Substitutions in a minibinder against a bacterial DUF4143 domain

The binder covered a largely hydrophobic surface of a bacterial DUF4143 domain-containing protein, formed by several strands and a helix near the C-terminus, with charged residues around its rim. All structures and outcomes here were predicted computationally, and none was measured.

Target sequence: MCHFLSDVEGYKTDLHFLRDVEGREVDFLVTENRRPWFAVEVKAGSKEVSKNLTYFGQRLEIPFRYQVVSEKDVDIRKDTVRIISLDRFLVSLV

Starting binder, the first reference: NIFNESDEEIRKIFKSMDPKGKIKFLIYFHIAARNAIYYDPEDIEEFIRVAKVLEELVKDFPPSRRKALIAYLEKLLSLLEKKAAQ

Predicted starting complex, target first:
Amino acid sequence: MCHFLSDVEGYKTDLHFLRDVEGREVDFLVTENRRPWFAVEVKAGSKEVSKNLTYFGQRLEIPFRYQVVSEKDVDIRKDTVRIISLDRFLVSLV
Amino acid sequence: NIFNESDEEIRKIFKSMDPKGKIKFLIYFHIAARNAIYYDPEDIEEFIRVAKVLEELVKDFPPSRRKALIAYLEKLLSLLEKKAAQ
Repeated sequence: MCHFLSDVEGYKTDLHFLRDVEGREVDFLVTENRRPWFAVEVKAGSKEVSKNLTYFGQRLEIPFRYQVVSEKDVDIRKDTVRIISLDRFLVSLV
Repeated sequence: NIFNESDEEIRKIFKSMDPKGKIKFLIYFHIAARNAIYYDPEDIEEFIRVAKVLEELVKDFPPSRRKALIAYLEKLLSLLEKKAAQ
């Protein structure tokens, strides 16, 4: 069972940790006005798409799904997930 | 709130993290700082302080990433300081 830890009236960006009863985890879910905005899973590499990110992305209807990697010069899309290097991800959010 | 800890405690925590943890910390800091800039500036001086500490700490990253991370933190710090002056 997924838990949202925020009940803010939708004025601001909130950050959540995602874990269900089966132990599936995604590092961050970011909401805006209590609506899912984007999710982030941090991985070492880009070889495999995060299954948990795909799972929660579908279940919670998360429009933007990022696998952030320590590997350099990565910005690709696999399925519904954008796999992107840390420095590129941070610049894209500024 | 980790960002209310002293500079020394933040340095200790960050240096103790593995590379994945350091990446998570930077992402978490970015999201929290952005919220201070656009929605809830109550603790904005703490985010300015922590941004300066992180600038120091990212010098421990490999040279190929260090320049990009410092440029990012300078841009974020500029936004934080602009908001604080309002």

The binder's helix 2 lay across the target's Leu15, Phe28, Val42, Leu86 and Phe89, while helix 4 met the target's Asp87, Leu90 and Val94.

1. Leu26→Met/Ile31→Arg/Tyr39→Leu, all in helix 2, was predicted to destabilize the complex. Binder Ile31 had rested on the target's Leu15 and Val30, and Tyr39 had hydrogen-bonded to target Glu32. The mutant could not be placed reliably. Burying arginine among nonpolar side chains may have been costly, though its effect was not isolated.

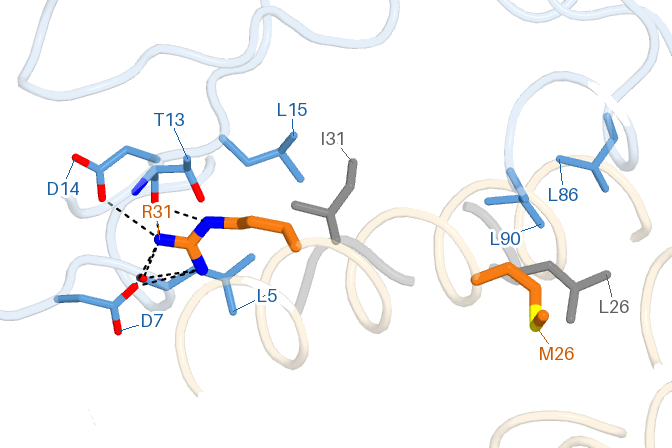
Ile31→Arg and Leu26→Met near target Leu15, Leu86 and Leu90, with old side chains gray, new ones orange and target residues blue. Only one of the repeated predictions is pictured each time, with dashes for its possible hydrogen bonds; the text counts only contacts that most of the models share.

2. With Tyr39→Phe/Tyr72→Glu/Lys75→Gln, predicted binding was weaker. In helix 4, Tyr72 had covered the target's Leu90 and Val94, and Lys75 had leaned on Val94. No dependable binding mode emerged. A carboxylate facing this nonpolar patch was one possible cause, and losing the Tyr39 hydroxyl was another.

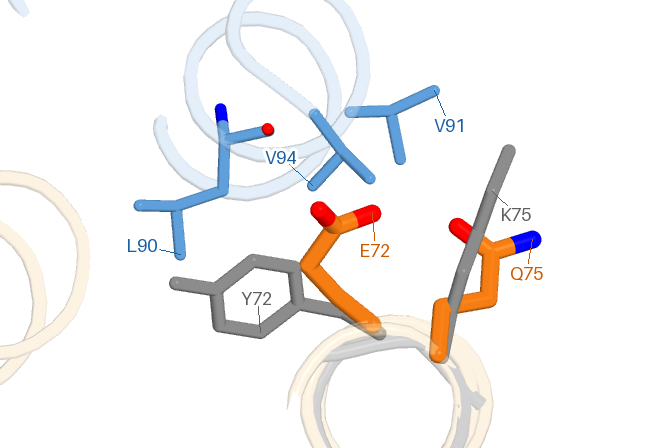
Tyr72→Glu and Lys75→Gln, overlaid on the earlier pose, beside target Leu90, Val91 and Val94.

3. Ile31→Tyr/Tyr39→Leu/Arg65→Tyr was expected to leave affinity about unchanged. Tyr31 kept the isoleucine's contacts and also reached the target's Phe38 and Leu93. Leu39 lost the hydrogen bond to target Glu32, and Tyr65 merely touched target Ser70, giving up the arginine's backbone hydrogen bonds and salt bridge to Asp87. Gains and losses may have cancelled, and the reference stayed.

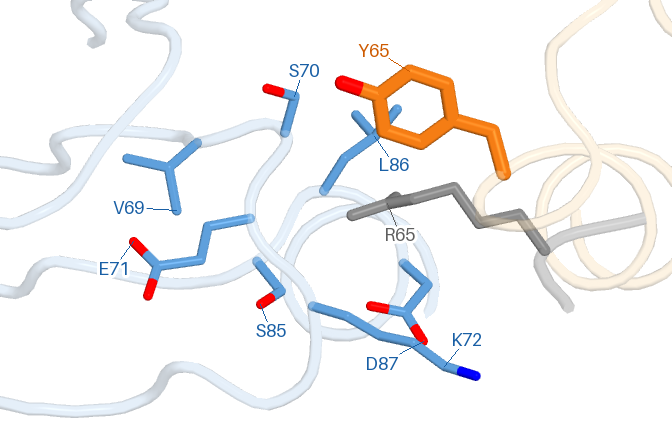
Arg65→Tyr beside target Ser70, Glu71 and Asp87.

4. Ile27→Gln was predicted to diminish binding. This helix 2 isoleucine had sat in a pocket formed by the target's Phe28, Val68, Leu86 and Phe89. The mutant's position was uncertain, but a long side chain ending in an amide would probably find few hydrogen-bond partners there.

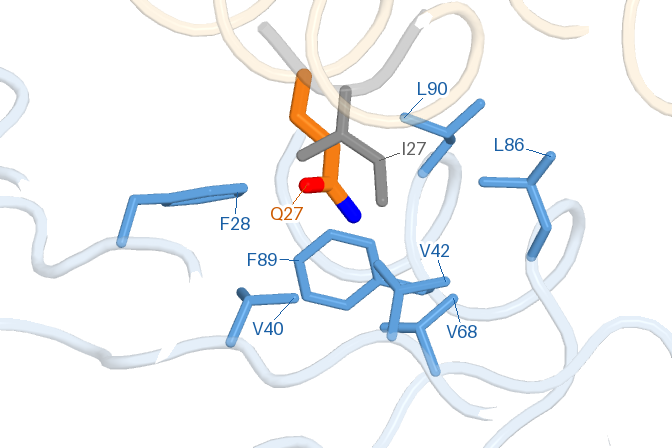
Ile27→Gln among target Phe28, Val68, Leu86 and Phe89.

5. The Arg34→Lys/Asp40→Glu/Leu69→Gln mutant was predicted to bind worse. Binder Arg34 had hydrogen-bonded to the backbone of target Leu93, Leu69 had grazed target Leu90, and the loop residue Asp40 had no lasting contact. With no trustworthy model of the mutant complex, the cause remained unclear.

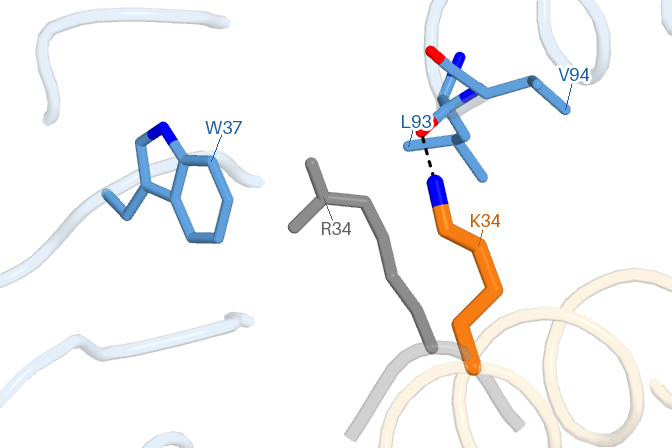
Arg34→Lys near target Trp37, Leu93 and Val94.

6. Tyr39→Glu made no real difference to predicted binding. At the end of helix 2, the glutamate exchanged the hydrogen bond to target Glu32 for bonds to the side chain and backbone of target Thr13. Elsewhere, binder Arg65 lost its salt bridge. This rim position appeared to accept different polar partners, and the substitution was not kept.

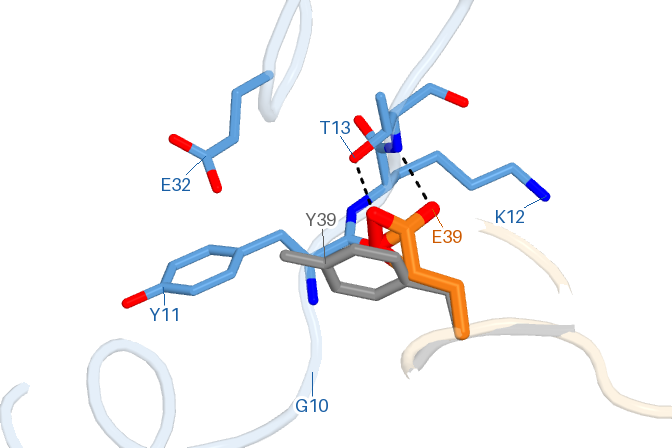
Tyr39→Glu beside target Lys12, Thr13 and Glu32.

7. His30→Gly was predicted to stabilize the complex greatly. The histidine, in helix 2, had pressed against the target's Leu90, Leu93 and Val94, whereas glycine only brushed Leu93. The binder shifted, bringing its Ile31 and Tyr72 onto Leu93 and its Leu76 onto Val94. Glycine usually costs helix stability, but removing the ring probably let these neighbours settle against the target's helix. This mutant became the reference.

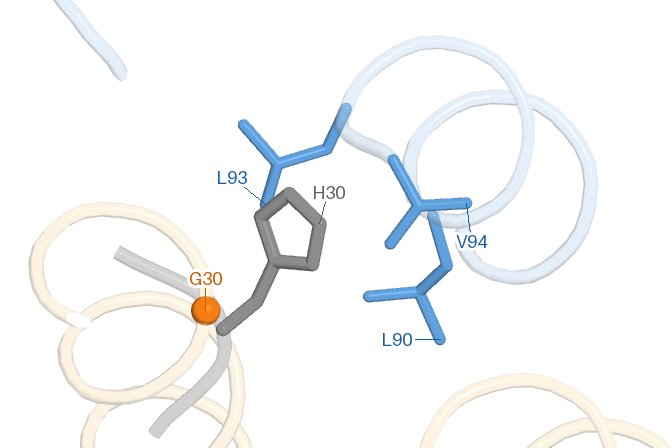
His30→Gly facing target Leu90, Leu93 and Val94.

8. Leu76→Phe was predicted to bind about as well as the reference. Both side chains met only target Val94 from helix 4. The larger ring found no additional partner and was not adopted.

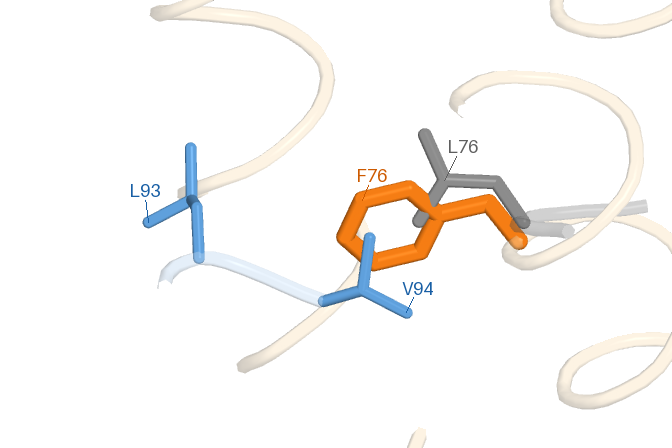
Leu76→Phe next to target Leu93 and Val94.

9. Ile23→Leu was expected to reduce affinity. Either residue touched target Leu86, but one turn along helix 2, binder Ile27 lost contact with target Phe89. The isomers are equally large, so side-chain shape seemed to matter here.

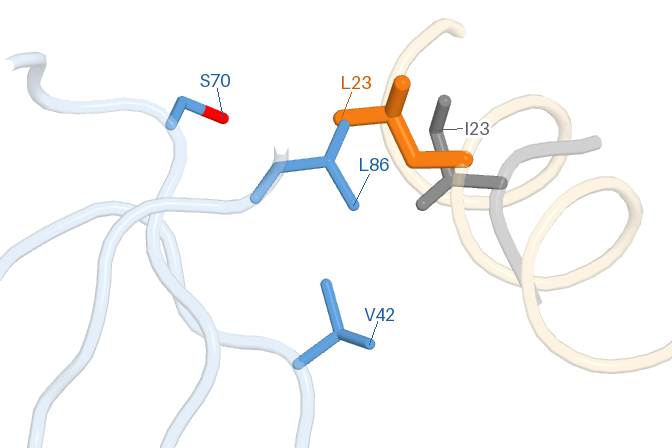
Ile23→Leu near target Val42, Ser70 and Leu86.

10. For Ile27→Thr/Tyr39→Lys/Ala68→Ser, predicted binding was much stronger. Thr27, smaller but still β-branched, kept the target's Phe28 and Phe89 and traded Leu86 for Val42. Lys39 formed a salt bridge with target Asp14, and Ser68 in helix 4 hydrogen-bonded to target Asp87, which alanine had scarcely reached. The binder moved again, placing its Ile23 against Val42 and Ser70 and its Ile31 against Phe89. No single substitution could be credited, and all three entered the reference.

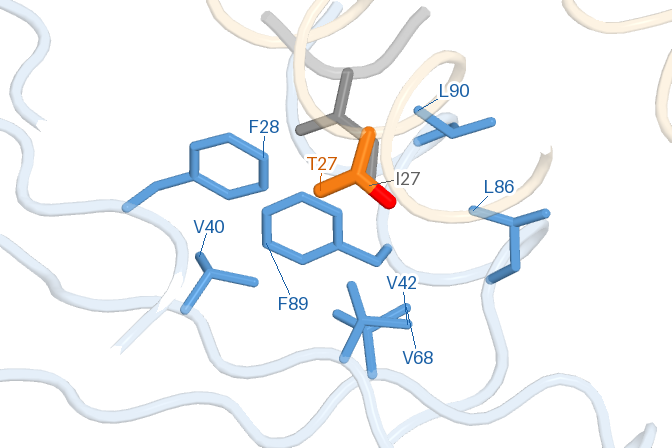
Ile27→Thr among target Phe28, Val42, Leu86 and Phe89.

11. Asn35→Ala/Leu69→Glu/Leu79→Phe was predicted to destabilize the complex severely. Binder Asn35 had lightly touched the target's Tyr11, Lys12 and Asp14, Leu69 had skimmed its Leu86, Asp87 and Leu90, and Leu79 had rested on its Val94. The mutant had no well-defined placement. Repulsion between Glu69 and target Asp87 was plausible but unproven.

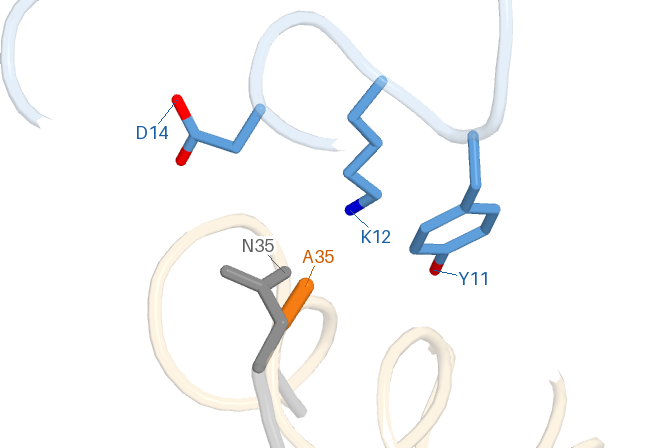
Asn35→Ala, overlaid on the earlier pose, near target Tyr11, Lys12 and Asp14.

12. Ala32→Ile/Arg34→Lys/Leu76→Val had a roughly neutral predicted effect. Lys34 preserved the hydrogen bond to the backbone of target Leu93, and Val76, like leucine, hardly reached target Val94. Ile32 gave up the alanine's contact with target Tyr11 and only grazed Leu15. Lysine was thus tolerated at position 34 in this setting, but the reference stood.

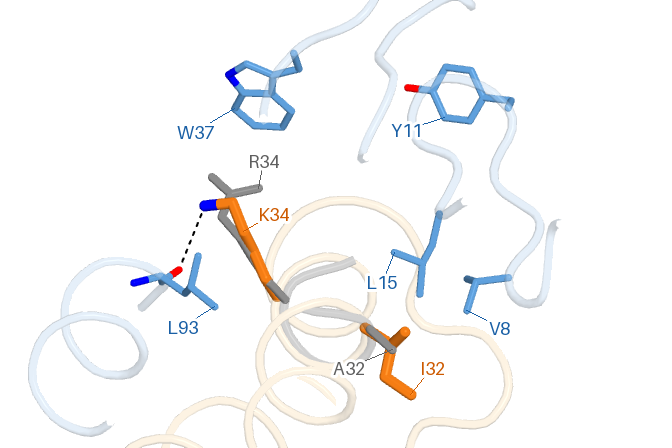
Arg34→Lys and Ala32→Ile near target Tyr11, Leu15 and Leu93.

13. Gly30→Tyr/Asn35→Asp/Leu79→Met was predicted to bind far worse. No reliable complex was obtained. Tyrosine returned a ring to the space facing the target's Leu90 and Leu93, so crowding would fit the earlier gain from removing histidine. Asp35 may also have placed a negative charge near target Asp14.

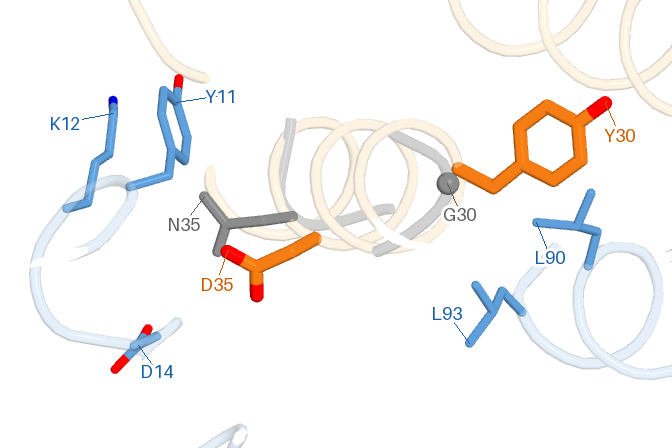
Asn35→Asp and Gly30→Tyr, overlaid on the earlier pose, near target Asp14, Leu90 and Leu93.

14. Ala32→Met/Arg34→His/Asn35→Met was expected to enhance affinity. Met32 reached target Leu15, Met35 lay against target Thr13, and His34 maintained the hydrogen bond to the Leu93 backbone. Binder Lys39 gained contacts with the target's Thr13 and Trp37. The flexible methionines may have extended the nonpolar interface along helix 2, although neither was tried alone. The trio joined the reference.

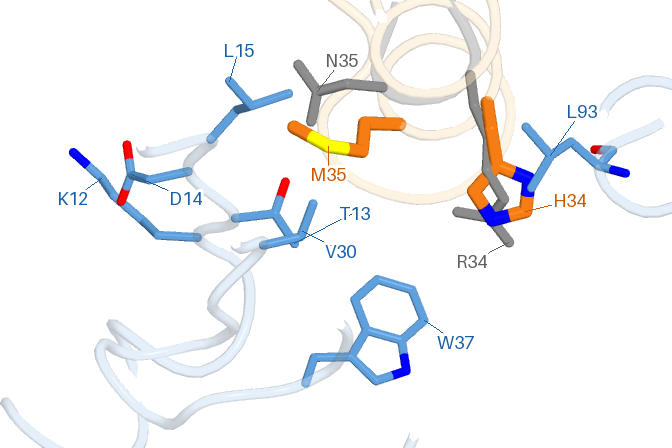
Asn35→Met and Arg34→His near target Thr13, Trp37 and Leu93.

15. Ile23→Thr/Thr27→Val/Tyr28→Glu left predicted binding essentially level. Thr23 kept the target's Val42 and Leu86 but lost Ser70. Val27 stayed on Phe28 and Phe89, swapping Val42 for Val40, and Glu28 lay against Leu15 and Phe28 as tyrosine had. The main packing survived, and nothing was carried forward.

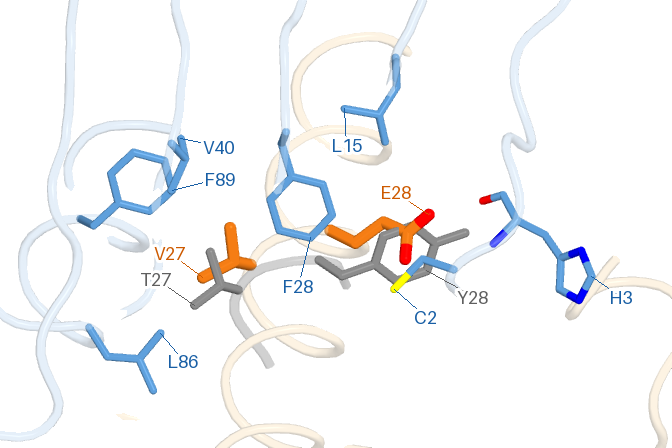
Thr27→Val and Tyr28→Glu near target Leu15, Phe28, Val40 and Phe89.

16. Ile23→Thr alone was predicted to diminish binding sharply. Isoleucine had contacted the target's Val42, Ser70 and Leu86, but threonine held none of them steadily. The binder shifted, its Thr27 leaving Val42 and its Ile31 leaving Leu15 and Phe89. The previous mutant had tolerated Thr23, so Val27 or Glu28 presumably compensated there, perhaps through valine's more nonpolar surface.

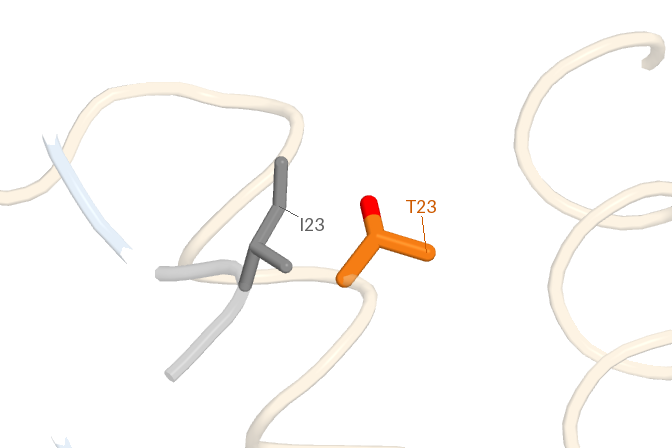
Ile23→Thr with the old binder overlaid on the new pose and no target residue close enough to be drawn.

17. With Tyr28→Glu/Glu45→Asn/Lys75→Arg, expected affinity was much the same. Glu28 again met the target's Leu15 and Phe28, probably through its methylene groups, and Arg75 retained target Val94. Position 45, in helix 3, made no steady contact either way. The reference was retained.

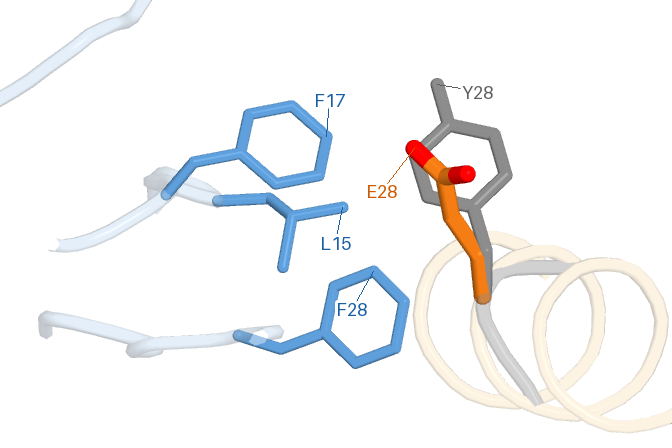
Tyr28→Glu beside target Leu15, Phe17 and Phe28.

The best design was mutant 14, which carried Ile27→Thr/His30→Gly/Ala32→Met/Arg34→His/Asn35→Met/Tyr39→Lys/Ala68→Ser. It was predicted to bind far better than the start, with a confidently modelled interface.

Final binder: NIFNESDEEIRKIFKSMDPKGKIKFLTYFGIMAHMAIYKDPEDIEEFIRVAKVLEELVKDFPPSRRKSLIAYLEKLLSLLEKKAAQ

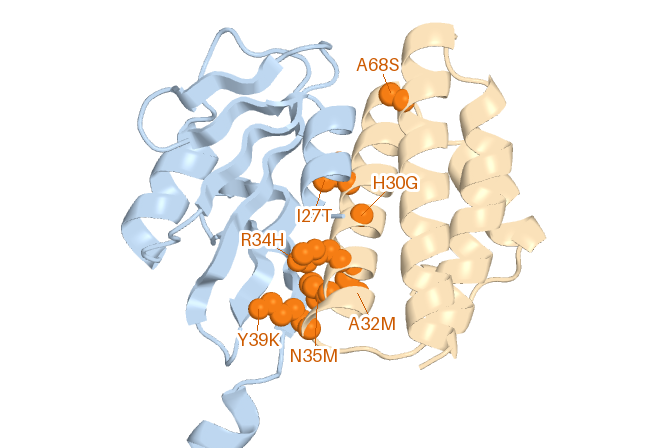
The whole final complex, with the target pale blue, the binder pale orange and side chains that differ from the start as orange spheres.

The predictions favored a helix 2 seated closely on the target's hydrophobic surface. That meant isoleucine at binder position 23, a compact β-branched residue at 27 against target Phe28 and Phe89, a hydrophobic residue at 31, and glycine at 30 to leave room for the target's helix. Methionines at 32 and 35 were favored as part of a group, and helix 4 covered target Leu90 and Val94 with Tyr72, Leu76 and Leu79.

Around the rim, the preferred design offered polar partners: binder Lys24 for target Asp27, Lys39 for Glu32 in the final model, Arg65 and Ser68 for Asp87, and a hydrogen-bond donor at 34 for the Leu93 backbone. Positions 28, 39 and 76 tolerated variation. The predictions argued against a ring at 30, glutamine at 27, and leucine or an uncompensated threonine at 23. Charges at 31, 69 and 72 were also suspect, though they were only tried alongside other substitutions.